The target is the ribosomal processing cysteine protease Prp from Eubacteriales.

Target sequence: MTHVTIYRNKENECIGFTVIGHAEYAEAGEDIICAGISMLVINTCNAIEALTTAKFSLTTNESEGLIDLRLKENPTKETELLLSAMILGFENMADDQDYKEYIHLTFEEV

Starting nanobody, numbered sequentially along the chain: EVQLVESGGGVVQPGRSLRLSCAASGFTISRYVMHWVRQAPGKGLEWIGNINRVGGTNYNPSLKSLVTISRDDSTNTLYLQMNSLRAEDTAIYYCARQDLFGLVVPGSTDTLDYWGKGTLVTVSS

Predicted starting complex, target first:
């Protein structure tokens, strides 16, 4: 199961997230679901880096499947759009019959 | 065939400026995040900075005031402008391309898929 925590400020803007994945993917079908989750996270991180001027830190740990992204500056329209698109994807997965067993989505105010 | 060819290196006096070029072929540089990295004699790789697809730049904080990265899309060429050169800036300078599918860690060289052969800059009084 992949655990996703979205961090929001008092203005309800996303300032970062933590994704921790389970390392065990045993079968075809499960591989597709986990690949979809991973690609959504990776593409979002890469899009912020490639397409915006936002400054952020990124912490990873392959054995835990950890990706932790934190904005270093106040959210911008660009980061809000990209992170909201990622969050939309996770919310849809969390409500989907095929995906909901593989993702746990949490929001925290910080 | 993907190729990156650095040029513009040589011997320069301390305090002078130098502009390095990186000619790219086999791909369009404006579709990739492109990096400059250097390696001083007997040292490890040191990330200098990058330029992203919208022209945004990021720099190693220790070098930020001394370097500028730019790109000319019409010639498919990446540039590194270095100012106020010091003896410690003596190094082989590489340009490198960001992998499309790897997770990009800011300041890391771990996800760079193609590298040039490098150009030597020697700062000597």

All structures and binding effects described here come from computation, not from experiment.

## Round 1

Problem: Binder Val104, in CDR3, touches the target's helical Asn46 and Glu49, and its backbone hydrogen-bonds to Asn46. What does V104I do to affinity?

Solution: Predicted affinity rises, and this becomes the baseline. The contacts are unchanged; isoleucine may simply fill the space better.

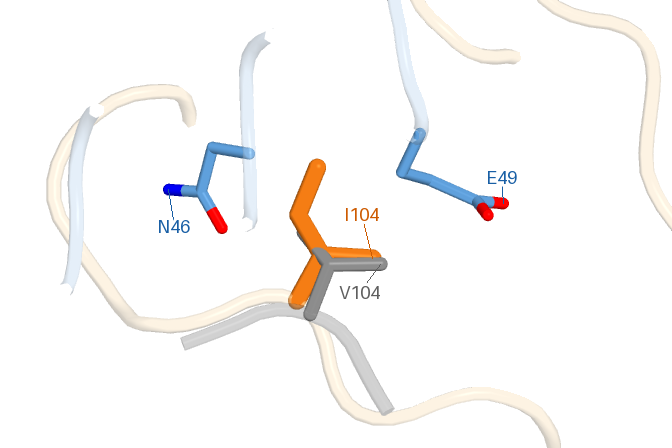
V104I beside target Asn46 and Glu49, with the old side chain gray, the new one orange and target residues blue. Only one of the repeated predictions is pictured each time, with dashes for its possible hydrogen bonds; the text goes by what most predictions agree on, which may be fewer bonds.

## Round 2

Problem: In CDR2, binder Asn52 hydrogen-bonds to the target backbone at Glu49 and Thr52 and touches Ala50. Is the N52T variant tighter or looser than the baseline?

Solution: Much looser, by prediction, and no reliable bound structure emerges. Threonine may be too short to make both bonds.

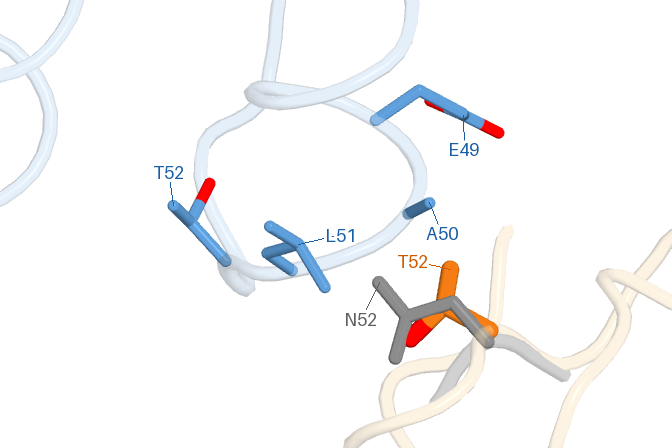
N52T near target Glu49, Ala50 and Thr52.

## Round 3

Problem: Binder Thr57 makes a backbone hydrogen bond to target Lys55, while Ile104 touches target Asn46 and Glu49. Predict how T57Y with I104V affects complex formation.

Solution: It is predicted to be disfavored. Both positions keep their contacts. Undoing round 1 could explain the loss, leaving tyrosine's effect unknown.

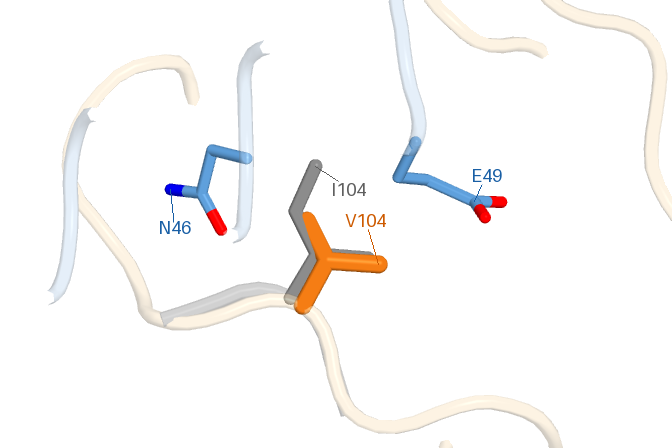
I104V beside target Asn46 and Glu49.

## Round 4

Problem: Binder Ile104 rests on target Asn46 and Glu49, and Val105 grazes target Leu58. What do I104P and V105I do to affinity?

Solution: They raise predicted affinity and join the baseline. Pro104 loses the backbone hydrogen bond but spans target Cys45, Asn46, Glu49 and Leu58, and Ile105 settles against that leucine. Binder Val33 and Gln98 replace Asn50 as partners of target Glu49, and binder Phe101 reaches target Met39. Proline may brace the loop between helix and strand, though this round cannot separate the mutations.

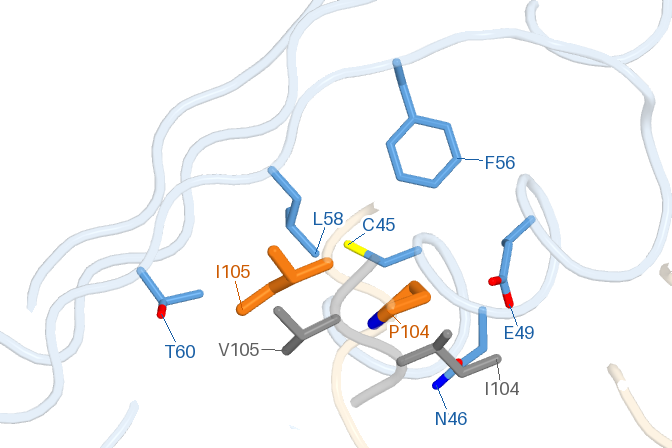
I104P and V105I near target Cys45, Asn46, Glu49 and Leu58.

## Round 5

Problem: Binder Asn52 bonds to the target backbone, and Phe101 touches target Met39. Do N52I and F101W make a tighter or looser binder?

Solution: A far looser one is predicted, with no dependable binding geometry. Isoleucine cannot supply asparagine's hydrogen bonds, a plausible cause, although tryptophan's bulk may contribute.

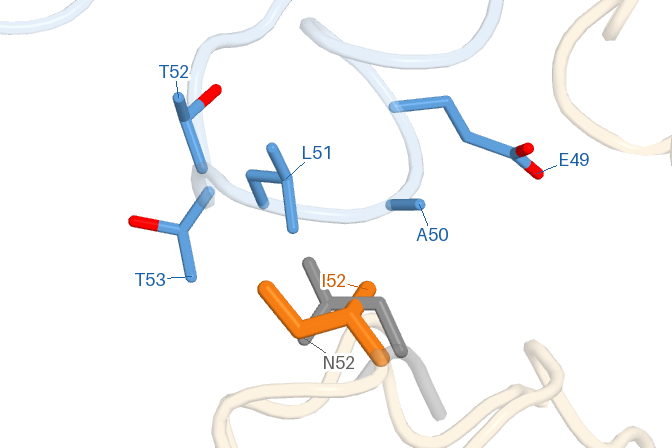
N52I near target Glu49, Ala50 and Thr52.

## Round 6

Problem: Binder Arg53 lies against target Ala50 and Leu51, bonding backbone to backbone with Ala50. Binder Leu103 nestles among target Ile42, Cys45, Leu58 and Ile67. Predict how R53E with L103F affects complex formation.

Solution: It is predicted to be strongly disfavored. Glu53 keeps the old contacts and Phe103 adds target Val41 and Thr60, so contacts alone do not explain this. The ring may crowd the pocket, or the new negative charge may be unwelcome.

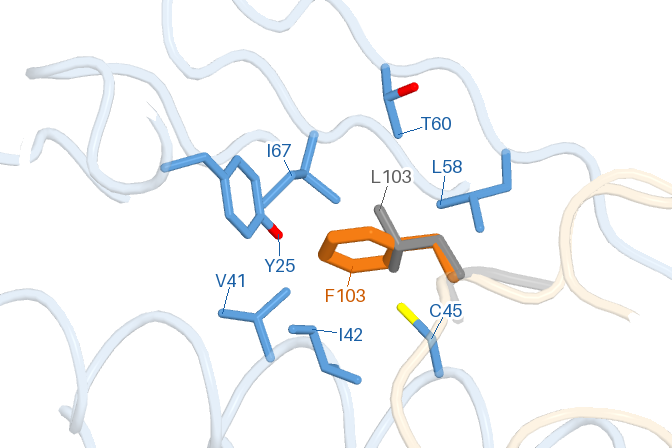
L103F among target Val41, Ile42, Cys45, Leu58, Thr60 and Ile67.

## Round 7

Problem: Binder Leu103 occupies that same hydrophobic pocket between the target's helix and strands. What does L103V do to affinity?

Solution: Predicted affinity holds steady, and the baseline keeps leucine. Valine touches only target Ile42 and Leu58, suggesting the pocket need not be completely filled.

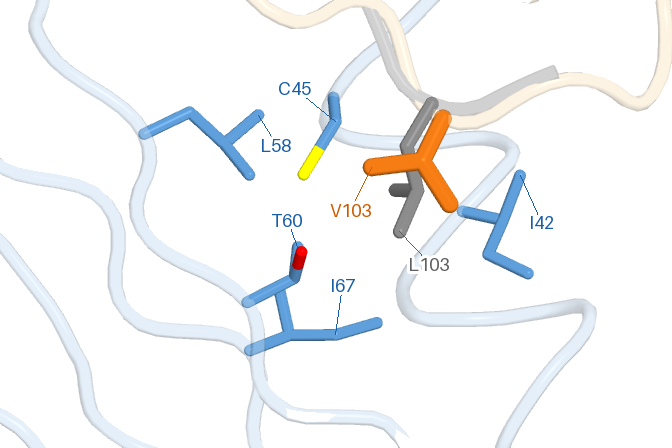
L103V among target Ile42, Cys45, Leu58 and Ile67.

## Round 8

Problem: Binder Asn52 bonds to the target backbone, while Pro104 bridges the target's helix and Leu58. Is a variant carrying N52F and P104Y tighter or looser?

Solution: Far looser in the prediction, which yields no trustworthy complex. Lost hydrogen bonds or crowding by either aromatic ring could be responsible.

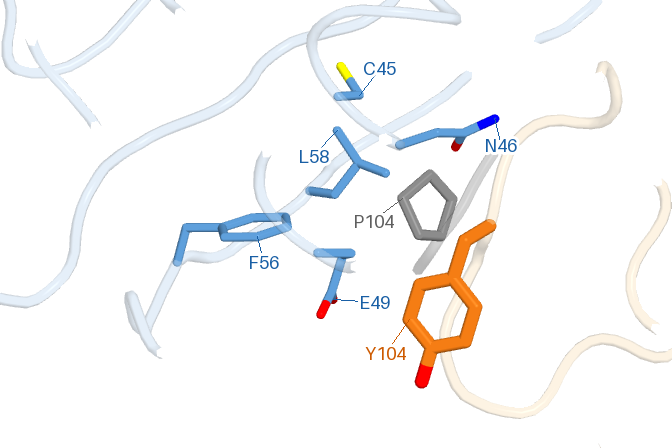
P104Y near target Cys45, Asn46, Glu49 and Leu58.

## Round 9

Problem: The backbone of binder Leu100 hydrogen-bonds to target Asn46. Predict the effect of L100D on complex formation.

Solution: It is predicted to be essentially unaffected, so the baseline stands. Asp100 keeps the bond and leans on Asn46, but sits near the like-charged target Glu49. A backbone bond probably tolerates different side chains.

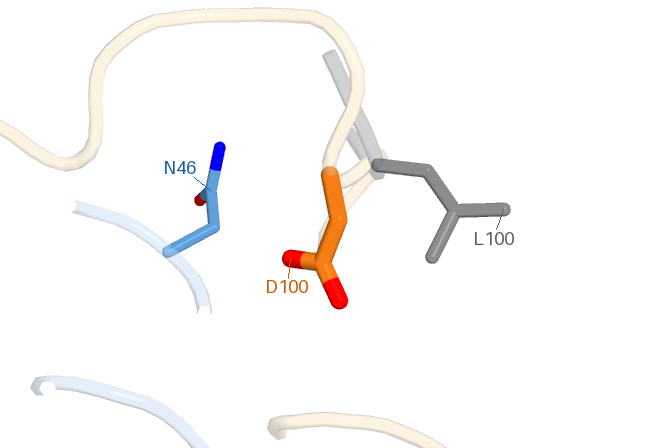
L100D beside target Asn46.

## Round 10

Problem: Binder Arg53 touches target Ala50 and Leu51, and Pro104 touches target Cys45, Asn46, Glu49 and Leu58. What do R53L and P104V do to affinity?

Solution: They lower predicted affinity. Leu53 preserves arginine's contacts, whereas Val104 regains the backbone bond but touches only Asn46. Losing proline seems the likelier cause.

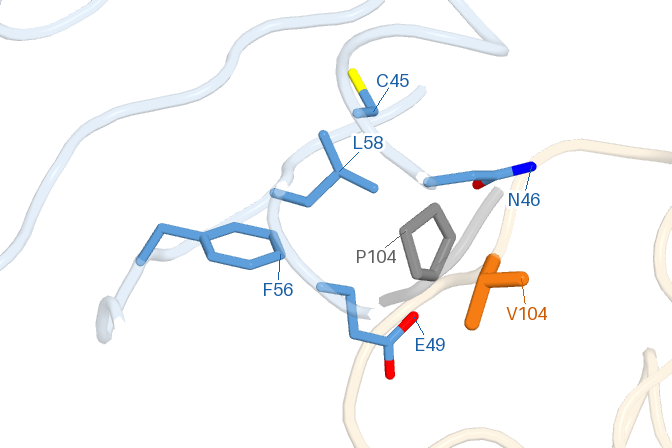
P104V near target Cys45, Asn46, Glu49 and Leu58.

## Round 11

Problem: Binder Pro104 contacts both the target's helix and its neighboring strand. Is the P104L variant tighter or looser than the baseline?

Solution: Modelled binding is much looser. Leucine bonds to target Asn46 through its backbone but rests only against Glu49, which trades binder Val33 and Gln98 for Asn50 and Asn58. Proline's shape apparently matters more than hydrophobicity or that backbone bond.

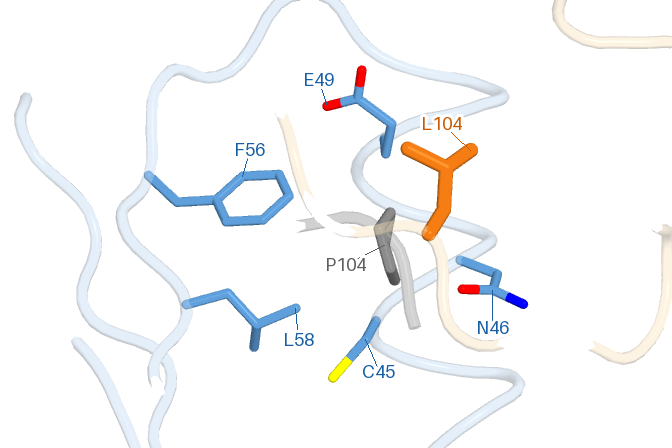
P104L near target Cys45, Asn46, Glu49 and Leu58.

## Round 12

Problem: Binder Arg53 touches target Ala50 and Leu51, Asn58 hydrogen-bonds to target Lys55, and Leu100 bonds to target Asn46. Predict how R53L, N58P and L100P affect complex formation.

Solution: It is predicted to be favored, and all three enter the baseline. Leu53 and Pro100 keep the old contacts, Pro58 has no lasting partner, and binder Thr57 and Gln98 lose their hydrogen bonds to the target. Contacts do not explain the gain; the prolines may stiffen the binder, but no mutation is isolated.

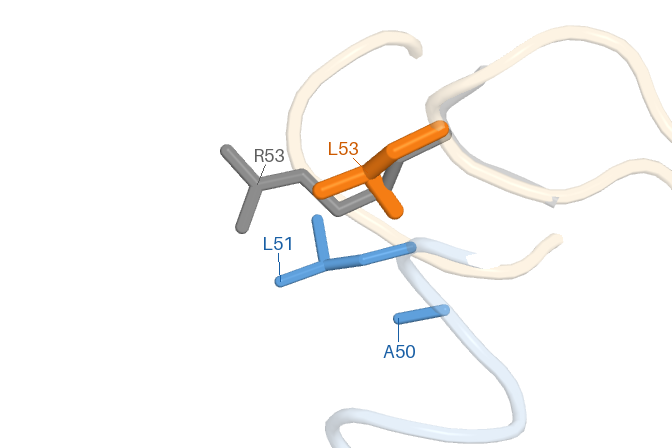
R53L beside target Ala50 and Leu51.

## Round 13

Problem: Binder Pro100 bonds to target Asn46, and Leu103 sits in the hydrophobic pocket. What do P100N and L103V do to affinity?

Solution: Computed affinity falls. Asn100 keeps the backbone bond, while Val103 touches only target Ile42 and Thr60. Since L103V is neutral in round 7, the lost proline is suspect, though the baseline has since changed.

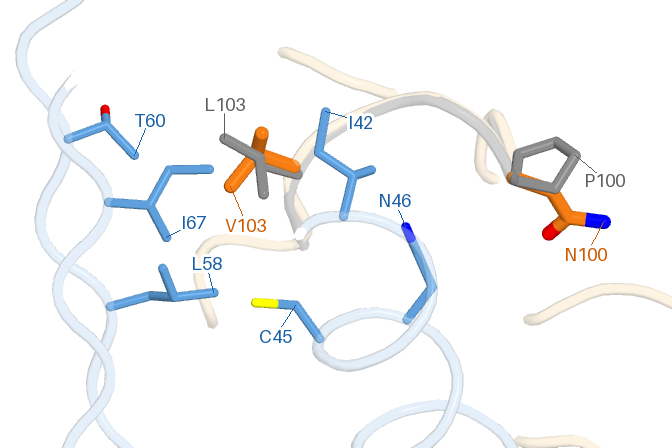
L103V and P100N near target Ile42, Asn46, Leu58 and Thr60.

## Round 14

Problem: Binder Leu53 lies on target Ala50 and Leu51, and Pro104 spans the target's helix and strand. Do L53Y and P104N tighten or loosen binding?

Solution: They are expected to loosen it greatly. Tyr53 retains leucine's contacts, but Asn104 engages only target Glu49. Its hydrogen bond there probably cannot replace proline's broader packing.

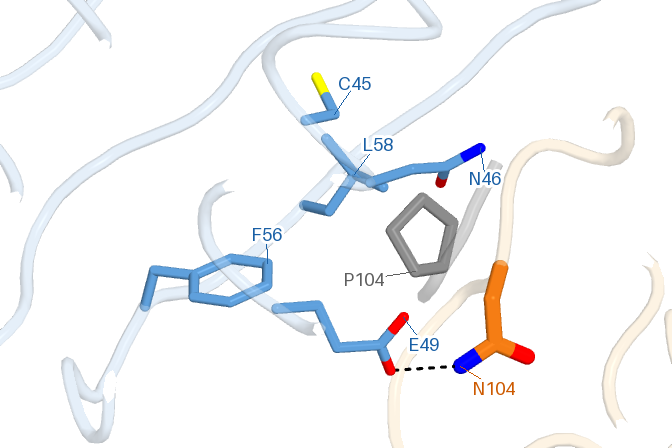
P104N near target Cys45, Asn46, Glu49 and Leu58.

## Round 15

Problem: In CDR1, binder Val33 touches target Glu49 and Ala50. Predict the effect of V33I on complex formation.

Solution: It is predicted to be disfavored. Ile33 has the same partners, while binder Gln98 gains a bond to target Glu49 and Ile105 leaves target Leu58. The extra bulk may nudge the binder out of position.

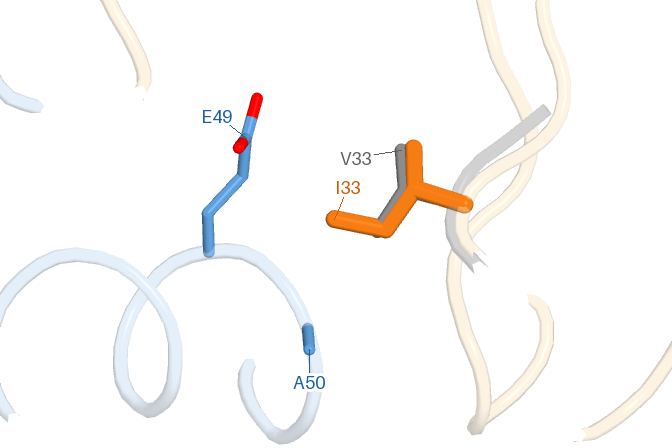
V33I beside target Glu49 and Ala50.

## Round 16

Problem: Binder Leu103 contacts target Ile42, Cys45, Leu58 and Ile67. What does L103I do to affinity?

Solution: Nothing meaningful is predicted, and leucine stays. Isoleucine meets target Ile42, Thr60 and Ile67, apparently an equivalent fit.

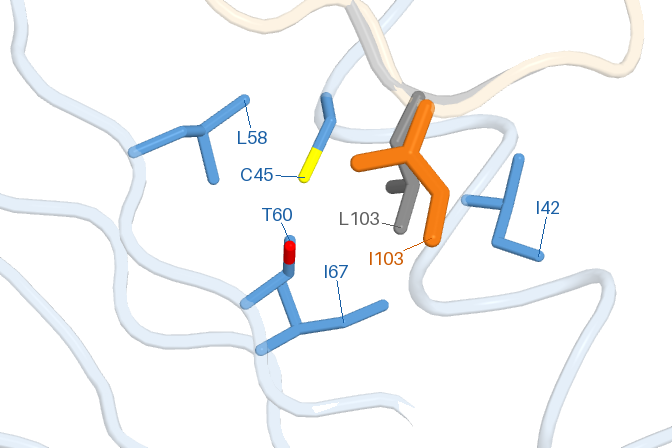
L103I among target Ile42, Leu58, Thr60 and Ile67.

## Round 17

Problem: Binder Val54 rests on target Leu51. Is the V54I variant tighter or looser?

Solution: Neither; predicted affinity roughly matches the baseline, which keeps valine. Isoleucine also reaches Thr52 in a target loop, but that contact seems to add little.

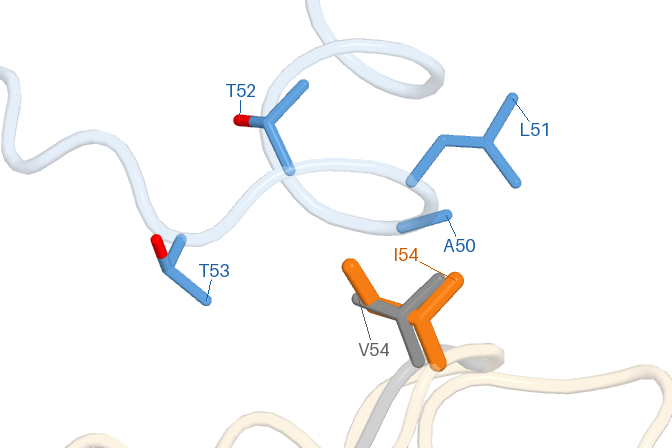
V54I beside target Leu51 and Thr52.

## Round 18

Problem: Binder Ile105 lies against target Leu58. Predict the effect of I105V on complex formation.

Solution: No real change is predicted, and isoleucine stays. Valine keeps the contact, which suggests that proline supplies most of the gain in round 4.

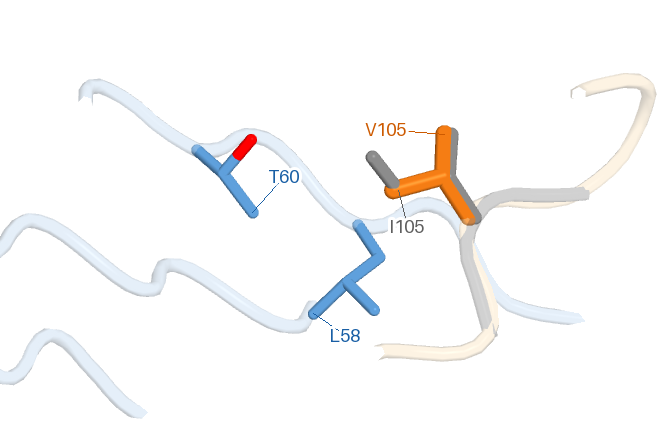
I105V beside target Leu58 and Thr60.

## Round 19

Problem: Binder Pro104 fits against target Cys45, Asn46, Glu49 and Leu58. What does P104K do to affinity?

Solution: Predicted affinity drops sharply. Lysine touches only Glu49, forming no salt bridge despite their opposite charges. A long, flexible side chain seems a poor substitute for the compact ring.

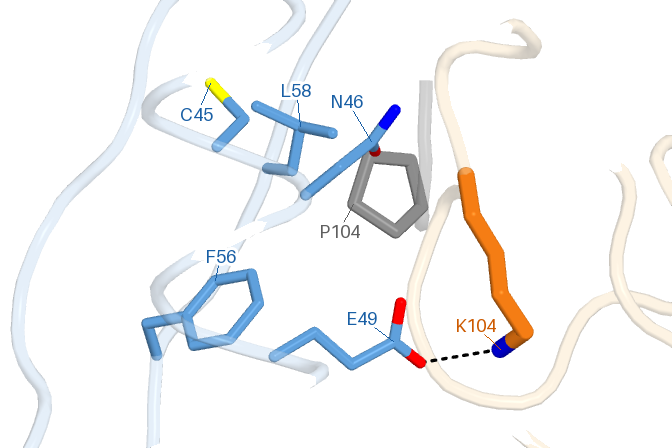
P104K near target Cys45, Asn46, Glu49 and Leu58.

## What the predictions favor

The best design is that of round 12, carrying R53L, N58P, L100P, V104P and V105I relative to the start. It is predicted to bind far better than the starting nanobody, with a confidently modelled interface.

Final sequence: EVQLVESGGGVVQPGRSLRLSCAASGFTISRYVMHWVRQAPGKGLEWIGNINLVGGTPYNPSLKSLVTISRDDSTNTLYLQMNSLRAEDTAIYYCARQDPFGLPIPGSTDTLDYWGKGTLVTVSS

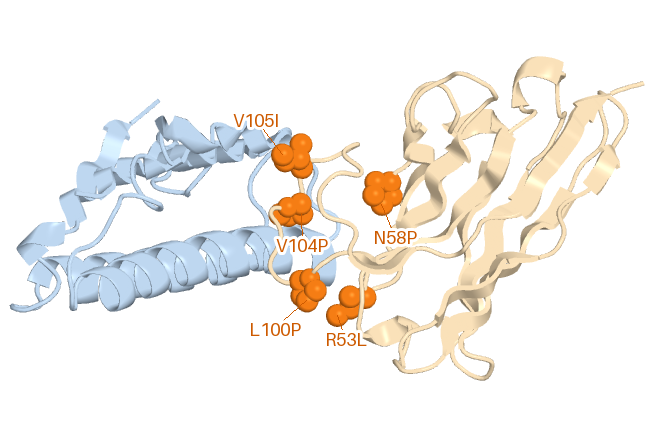
The final complex, with the target pale blue, the binder pale orange and side chains that differ from the start as orange spheres.

The predictions favor a CDR3 that lies across the target's helix and adjacent strands. Proline is preferred at binder position 104, where it reaches target Cys45, Asn46, Glu49 and Leu58. Position 103 suits an aliphatic side chain: leucine, isoleucine or, in at least one background, valine. Either valine or isoleucine serves at 105. Binder Phe101 and Pro106 cover target Met39 and Phe56, while the backbones of Pro100 and Gly102 hold target Asn46.

At the helix's end, the predictions favor binder Asn52 for hydrogen bonding to the target backbone, with a small Val33 nearby and valine or isoleucine at 54. Binder Leu53, Pro58 and Pro100 are supported as a group.

They argue against replacing Asn52 or Pro104, enlarging Val33, and combining Glu53 with Phe103. Extra contacts or hydrogen bonds alone do not promise tighter predicted binding; this target appears to reward compact side chains that fit closely.